# Shaping a Nanobody to a GFA Family Protein

The target is a GFA family protein from Phenylobacterium sp.

Target sequence: MKKTYHGSCHCQAVAFEVDLDLQAGTSKCDCSFCTKNRYWKAFAQAKDVRVLQGQDQLTDYQWGPKHLHLWFCKHCGARPYGTGELEELGGAFYAINLACLDDLAPEEWVAAPVFVMDGRHGEYEREADVRGHL

Starting nanobody binder, numbered sequentially along the chain: QVQLQESGGGLVQPGGSLRLSCTASESLSSVNINGWYRQISGKERELVARIRSSDGGTDYSDSVKGRFTITRDNTKNTVYLQMNSLKRGDTAVYYCNAWLVLGEVLLNIWGQGTQVTVSS

In silico complex, binder last:
Amino acid sequence: MKKTYHGSCHCQAVAFEVDLDLQAGTSKCDCSFCTKNRYWKAFAQAKDVRVLQGQDQLTDYQWGPKHLHLWFCKHCGARPYGTGELEELGGAFYAINLACLDDLAPEEWVAAPVFVMDGRHGEYEREADVRGHL
Amino acid sequence: QVQLQESGGGLVQPGGSLRLSCTASESLSSVNINGWYRQISGKERELVARIRSSDGGTDYSDSVKGRFTITRDNTKNTVYLQMNSLKRGDTAVYYCNAWLVLGEVLLNIWGQGTQVTVSS
């Protein structure tokens, strides 16, 4: 079942709430961006996210096809979430960085199922063969 | 729109067996059936059995280990749950779960559920 998590960047300039059911699944990706940023995420529809402060403290990074907003805090560099929009997914969505959830217990986090996308080859629907380094 | 079709539920005596089946409505490579969850009346949904698409590895809840077996048939895009030595405590609605990957986004989809009743 969904529960509410509270998230922030490291310096607290950015704060948000999100409703997630982590047992429904999480993802990692072996693309260069996710590898460099240690980006273990869960996806949420915009209706399940409440940005409490600091939207104006985020810097937008985009690469590749530039359809995702890979936000980071301009002060501390942490990446609380990314955003995108696809009609097939209900419109606007957030990619929540699980490392930025302040009330996610380690036991709860490691118990969550993980799909590791093969982003290195652009084959996101397939799982990466090598994943221990992510 | 992808849907999951569960079958194989029903009424069974304690000690009996059932086999549940879950098939995705589309055989797209982007659909990964993960396994089975159940909801006992008045309780939250709980994991029963999971099978990873990457290596075929399986996980079982402690309450079903040794009695239930999850398997996958990739040629039919189907995941099975063989349920042996059924107990009254196994009475629940059983839900199939799958992941749908669209672009770089992971979506979670659920079947409608199939009732398993272990009669006293």

All structures and binding outcomes here are computed predictions, and none comes from an assay.

## Trial 1

The model suggests that N to Q at position 32 and V to I at position 101 leave binding about the same as in the starting binder. The longer Q32 reaches the backbone of target E125 with a hydrogen bond. In CDR3, I101 meets the same target residues as valine: F115, M117, Y124 and E125. Neither mutation is kept.

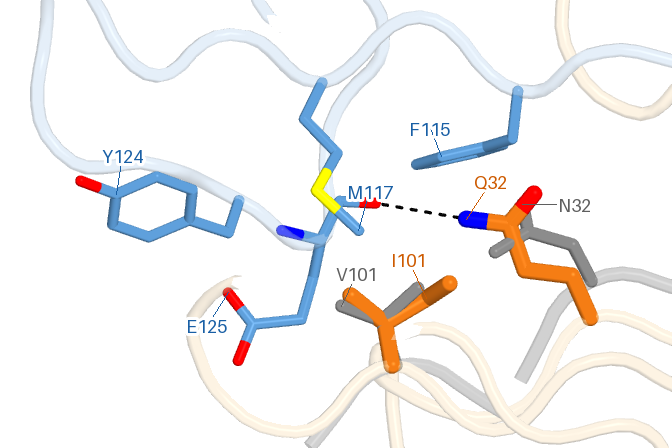
V to I at position 101 and N to Q at position 32 beside target F115, M117, Y124 and E125, with old side chains gray, new ones orange and target residues blue. Dashes in these pictures mark polar contacts in a single prediction; some don't hold up in repeat predictions, and the text doesn't count them.

## Trial 2

When the binder receives S to K at position 54, G to D at 103, L to G at 106 and L to I at 107, predicted affinity falls. The pose shifts, and D103 hydrogen-bonds to the target's K66 to L68 stretch. However, K54 loses serine's hold on target E127, and glycine cannot replace leucine against target T26, S27, F43 and F115. These losses may outweigh the new bonds, and the starting design stays.

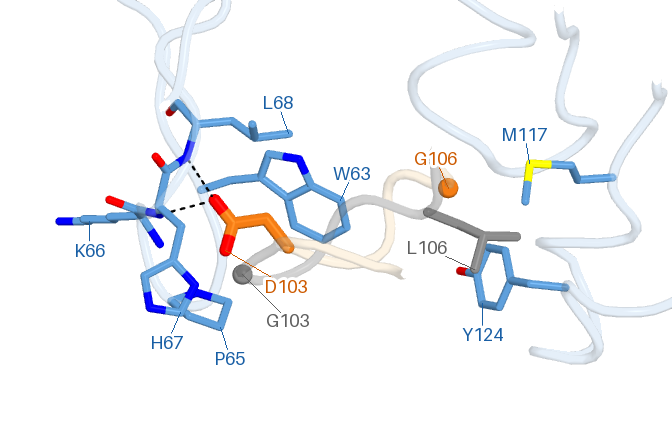
G to D at position 103 and L to G at position 106, with the old binder laid onto the new pose, near target P65, K66, H67, L68, M117 and Y124.

## Trial 3

Were the binder to take on V to T at position 101 and L to I at 106, the expected result would be a large loss of binding. T101 brings a hydroxyl to a largely nonpolar patch and loses target M117. I106, branched closer to its backbone, reaches M117 but leaves target T26 and S27. Polarity, shape or both may be responsible, and the pair is dropped.

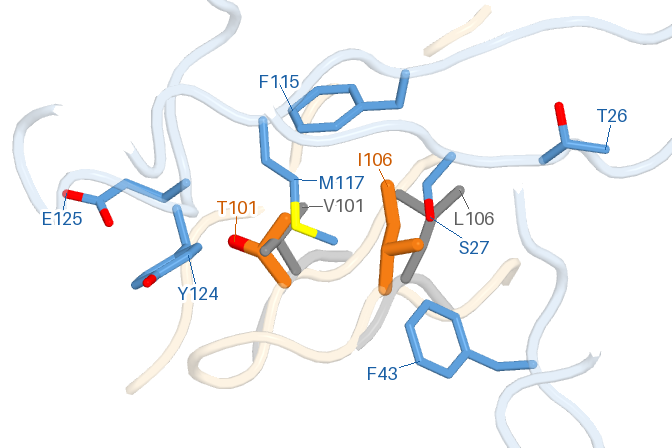
L to I at position 106 and V to T at position 101 among target T26, S27, F43, F115, M117 and Y124.

## Trial 4

Modeling suggests that S to I at position 30 and L to D at 106 greatly loosen binding. No reliable pose emerges. Binder S30 only grazes target E125, whereas L106 lies against target F43 and F115, so the likelier cause is the cost of burying a carboxylate beside aromatic rings. Both mutations are discarded.

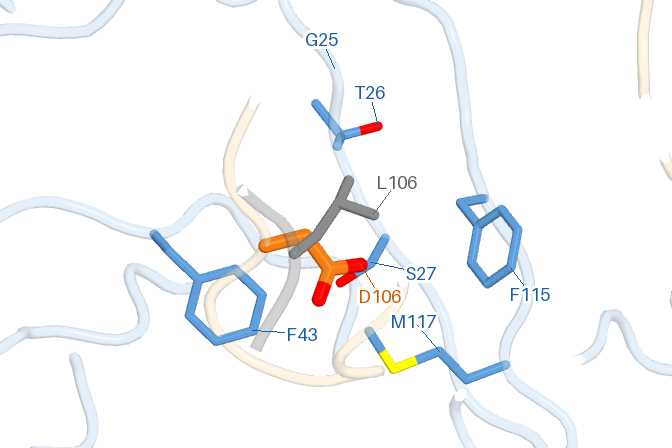
L to D at position 106, laid onto the earlier design's pose, near target T26, S27, F43 and F115.

## Trial 5

With S to N at positions 29 and 30, L to Y at 102 and G to D at 103, predicted affinity holds. N30 settles against target E125, Y102 adds target L86 to its contact with E88, and D103 hydrogen-bonds to target H67. Meanwhile binder Y37 loses its bond to the backbone of target Q23. The added contacts bring no net gain, and the starting design remains the best design so far.

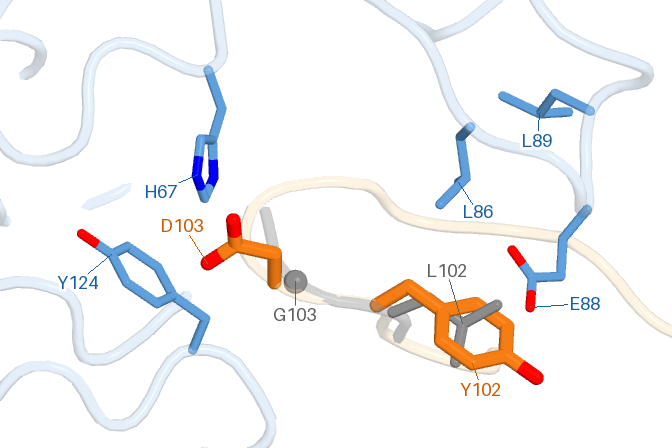
L to Y at position 102 and G to D at position 103 near target H67, L86, E88 and Y124.

## Trial 6

Adopting N to V at position 32, V to A at 105, L to I at 106 and N to L at 108 would be expected to weaken binding. The small A105 retains target F43 but loses F93, and I106 again leaves target T26. L108 gains a backbone hydrogen bond with target A24, while binder R50 comes away from target P113. A poorer nonpolar fit in CDR3 is a plausible cause, and the set is dropped.

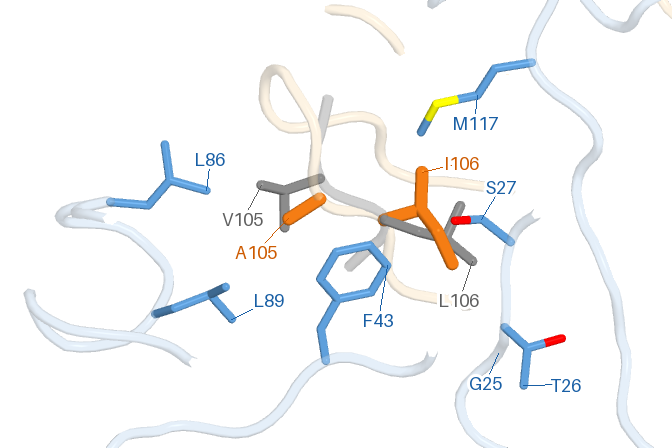
L to I at position 106 and V to A at position 105 near target T26, S27, F43, L86 and M117.

## Trial 7

The modeled complex indicates that S to R at position 54 and N to S at 108 tighten binding. Where asparagine simply rests against target A24, the short S108 also hydrogen-bonds to its backbone. In CDR2, R54 gives up serine's backbone bond to target E127 but lies along both E127 and R131, despite sharing the latter's charge. Either mutation could supply the gain, and both are carried forward in the best design so far.

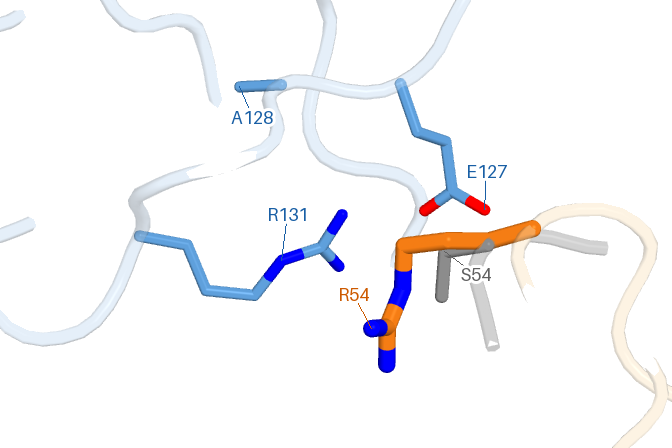
S to R at position 54 beside target E127, A128 and R131.

## Trial 8

When S to R at position 29 and N to T at 32 enter this updated binder, predicted affinity stays about level. R29 only brushes target E125, as serine does, so the opposite charges form no salt bridge. T32 just skims target F115. These CDR1 positions appear peripheral, and neither mutation is retained.

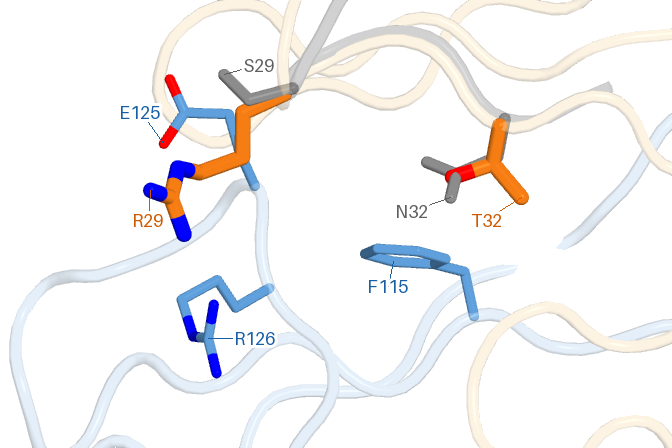
S to R at position 29 and N to T at position 32 near target F115, E125 and R126.

## Trial 9

Were the binder to acquire S to H at position 30 and V to L at 105, the predicted result would be far weaker binding. H30 stays marginal to the interface. Valine at 105 touches target F43, L86 and F93, but leucine keeps only F93, and neighboring binder L106 loses F43 as well. The longer side chain seems to unsettle the loop, and the pair is rejected.

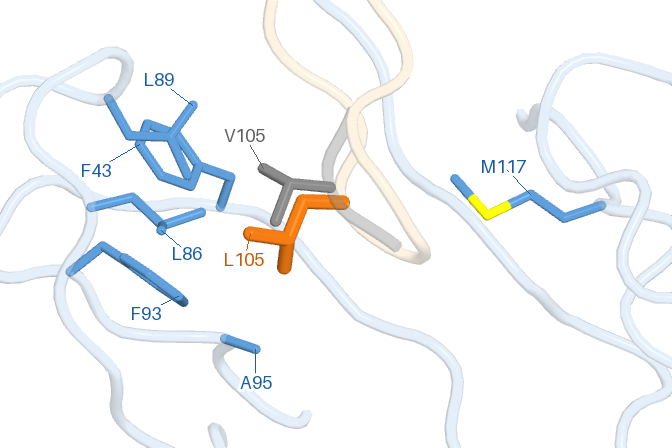
V to L at position 105 among target F43, L86, L89 and F93.

## Trial 10

The prediction is that S to D at position 30 and R to Q at 54 loosen binding relative to the best design so far. Q54 trades a like-charge encounter with target R131 for a hydrogen bond, which looks favorable. However, D30 places a negative charge beside target E125, and glutamine removes a positive one near target E127. Either could be costly along this acidic stretch, so S30 and R54 stay.

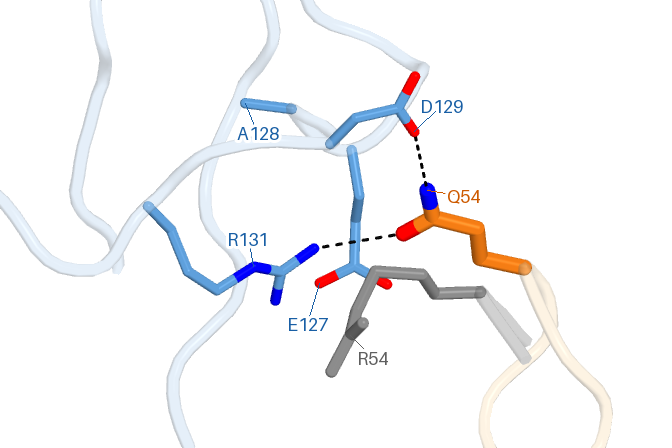
R to Q at position 54 beside target E127, D129 and R131.

## Trial 11

With S to L at position 30 and G to N at 103 in the binder, computed affinity is essentially unchanged. L30 finds no lasting partner, while N103 rests against target H67 in place of glycine's faint contact with target Y124. Both positions seem to have room for a larger side chain without profiting from it here. Neither mutation is kept.

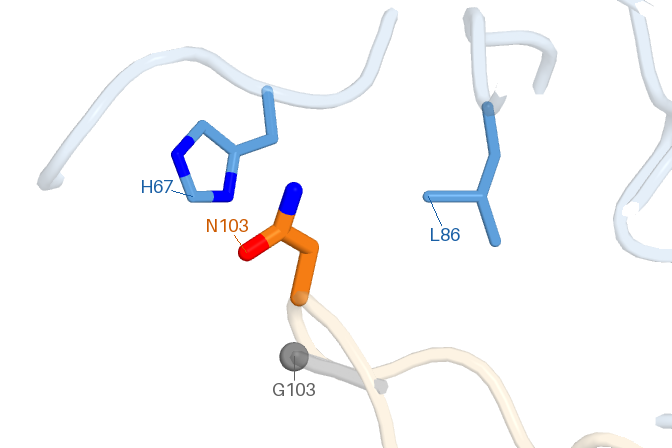
G to N at position 103 near target H67 and L86.

## Trial 12

Introducing W to Y at position 99 and V to Y at 101 would be expected to cause a large loss of binding. The model cannot place this variant with confidence. Binder W99 hydrogen-bonds to the backbone of target A24 while covering G25 and P113 to F115. Tyrosine may fail to reproduce that geometry, or may crowd the space valine occupies at 101. Both original residues stay.

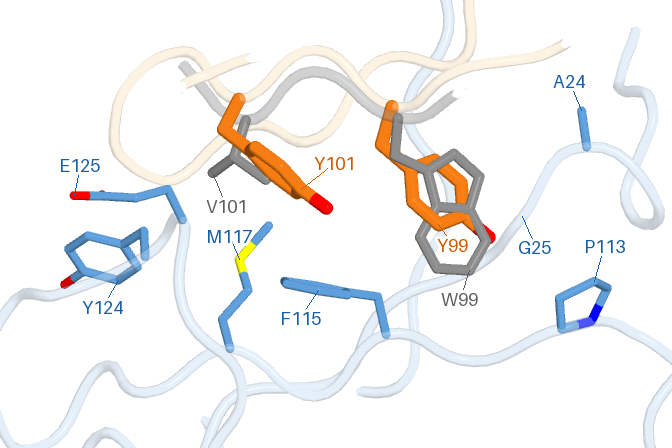
W to Y at position 99 and V to Y at position 101 near target A24, P113, F115 and Y124.

## Trial 13

Modeling indicates that S to N at position 29, R to W at 54, V to H at 101 and V to F at 105 sharply loosen binding. Again there is no dependable pose to interpret. Rings now replace two compact valines that sit against the target's aromatic residues, so crowding is plausible, although losing binder R54 may also matter. The set is discarded.

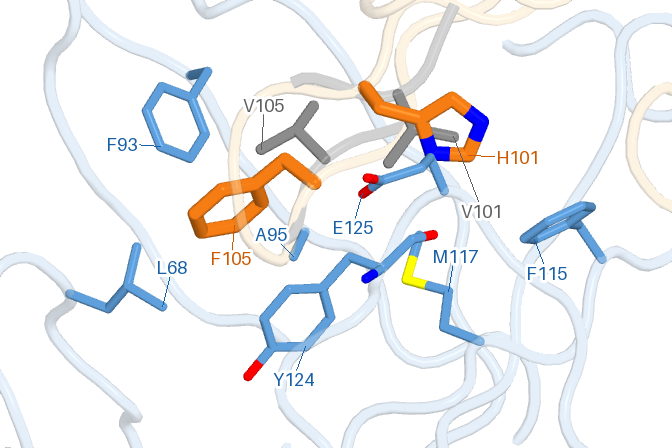
V to F at position 105 and V to H at position 101 near target F93, F115, M117 and Y124.

## Trial 14

When W to E at position 99 and G to W at 103 are put into the binder, predicted affinity falls steeply, and the pose becomes uncertain. Glutamate substitutes a charge for the broad ring covering target P113, V114 and F115. That is the likelier cause, although tryptophan could also be too bulky at 103. Neither mutation is carried forward.

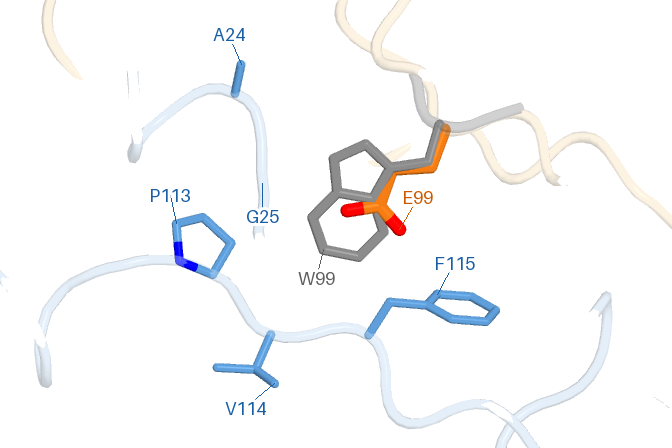
W to E at position 99 near target A24, G25, P113, V114 and F115.

## Trial 15

Were the binder to take on L to S at position 28, R to M at 50, D to S at 55 and G to K at 103, the predicted result would be improved binding. M50 keeps arginine's contact with target P113, and its uncharged chain may suit the proline ring better. Positions 28 and 55 make no lasting contact before or after, and K103 only grazes target L86. Nearby, binder R52 now meets target E127, and R54 leaves target R131. The contacts do not single out a cause, and all four mutations are kept.

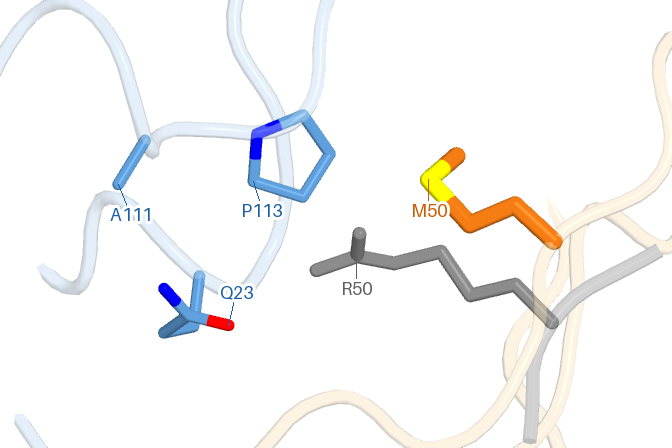
R to M at position 50 near target Q23, A111 and P113.

## What the target asks of a binder

The best design overall combines the mutations of trials 7 and 15, and its predicted binding is far better than that of the starting nanobody.

Final sequence: QVQLQESGGGLVQPGGSLRLSCTASESSSSVNINGWYRQISGKERELVAMIRSRSGGTDYSDSVKGRFTITRDNTKNTVYLQMNSLKRGDTAVYYCNAWLVLKEVLLSIWGQGTQVTVSS

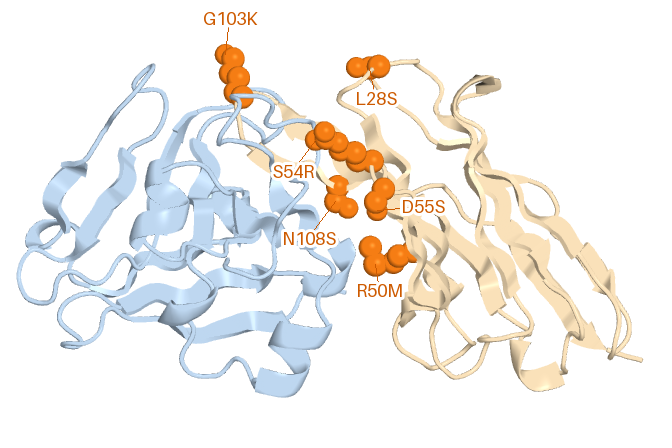
The whole final complex, with the target pale blue, the binder pale orange and side chains that differ from the start as orange spheres.

The predictions favor a closely fitted nonpolar CDR3. Binder W99 spans target A24, G25 and P113 to F115, while V101 meets target F115, M117 and Y124. Binder V105 and L106 cover the patch around target F43, reaching F93 and F115 respectively. Every variant altering 99, 105 or 106 is predicted to bind worse, though always with other mutations present, and at 101 only isoleucine appears tolerated.

Around this core, the predictions favor a design with a small hydrogen-bonding serine at 108 for the backbone of target A24, and methionine at 50 against target P113. They also favor a polar, positively charged CDR2 facing the target's acidic loop. In the final model, binder S53 and R54 hydrogen-bond to target E127, and R54 forms a salt bridge with target D129, despite lying near target R126.

Binder positions 29, 30, 32 and 103 appear more permissive, although a negative charge beside target E125 is suspect. Above all, the predictions argue against putting charge or polarity into the nonpolar core, replacing its valines with rings, or changing the size and branching of binder V105 and L106.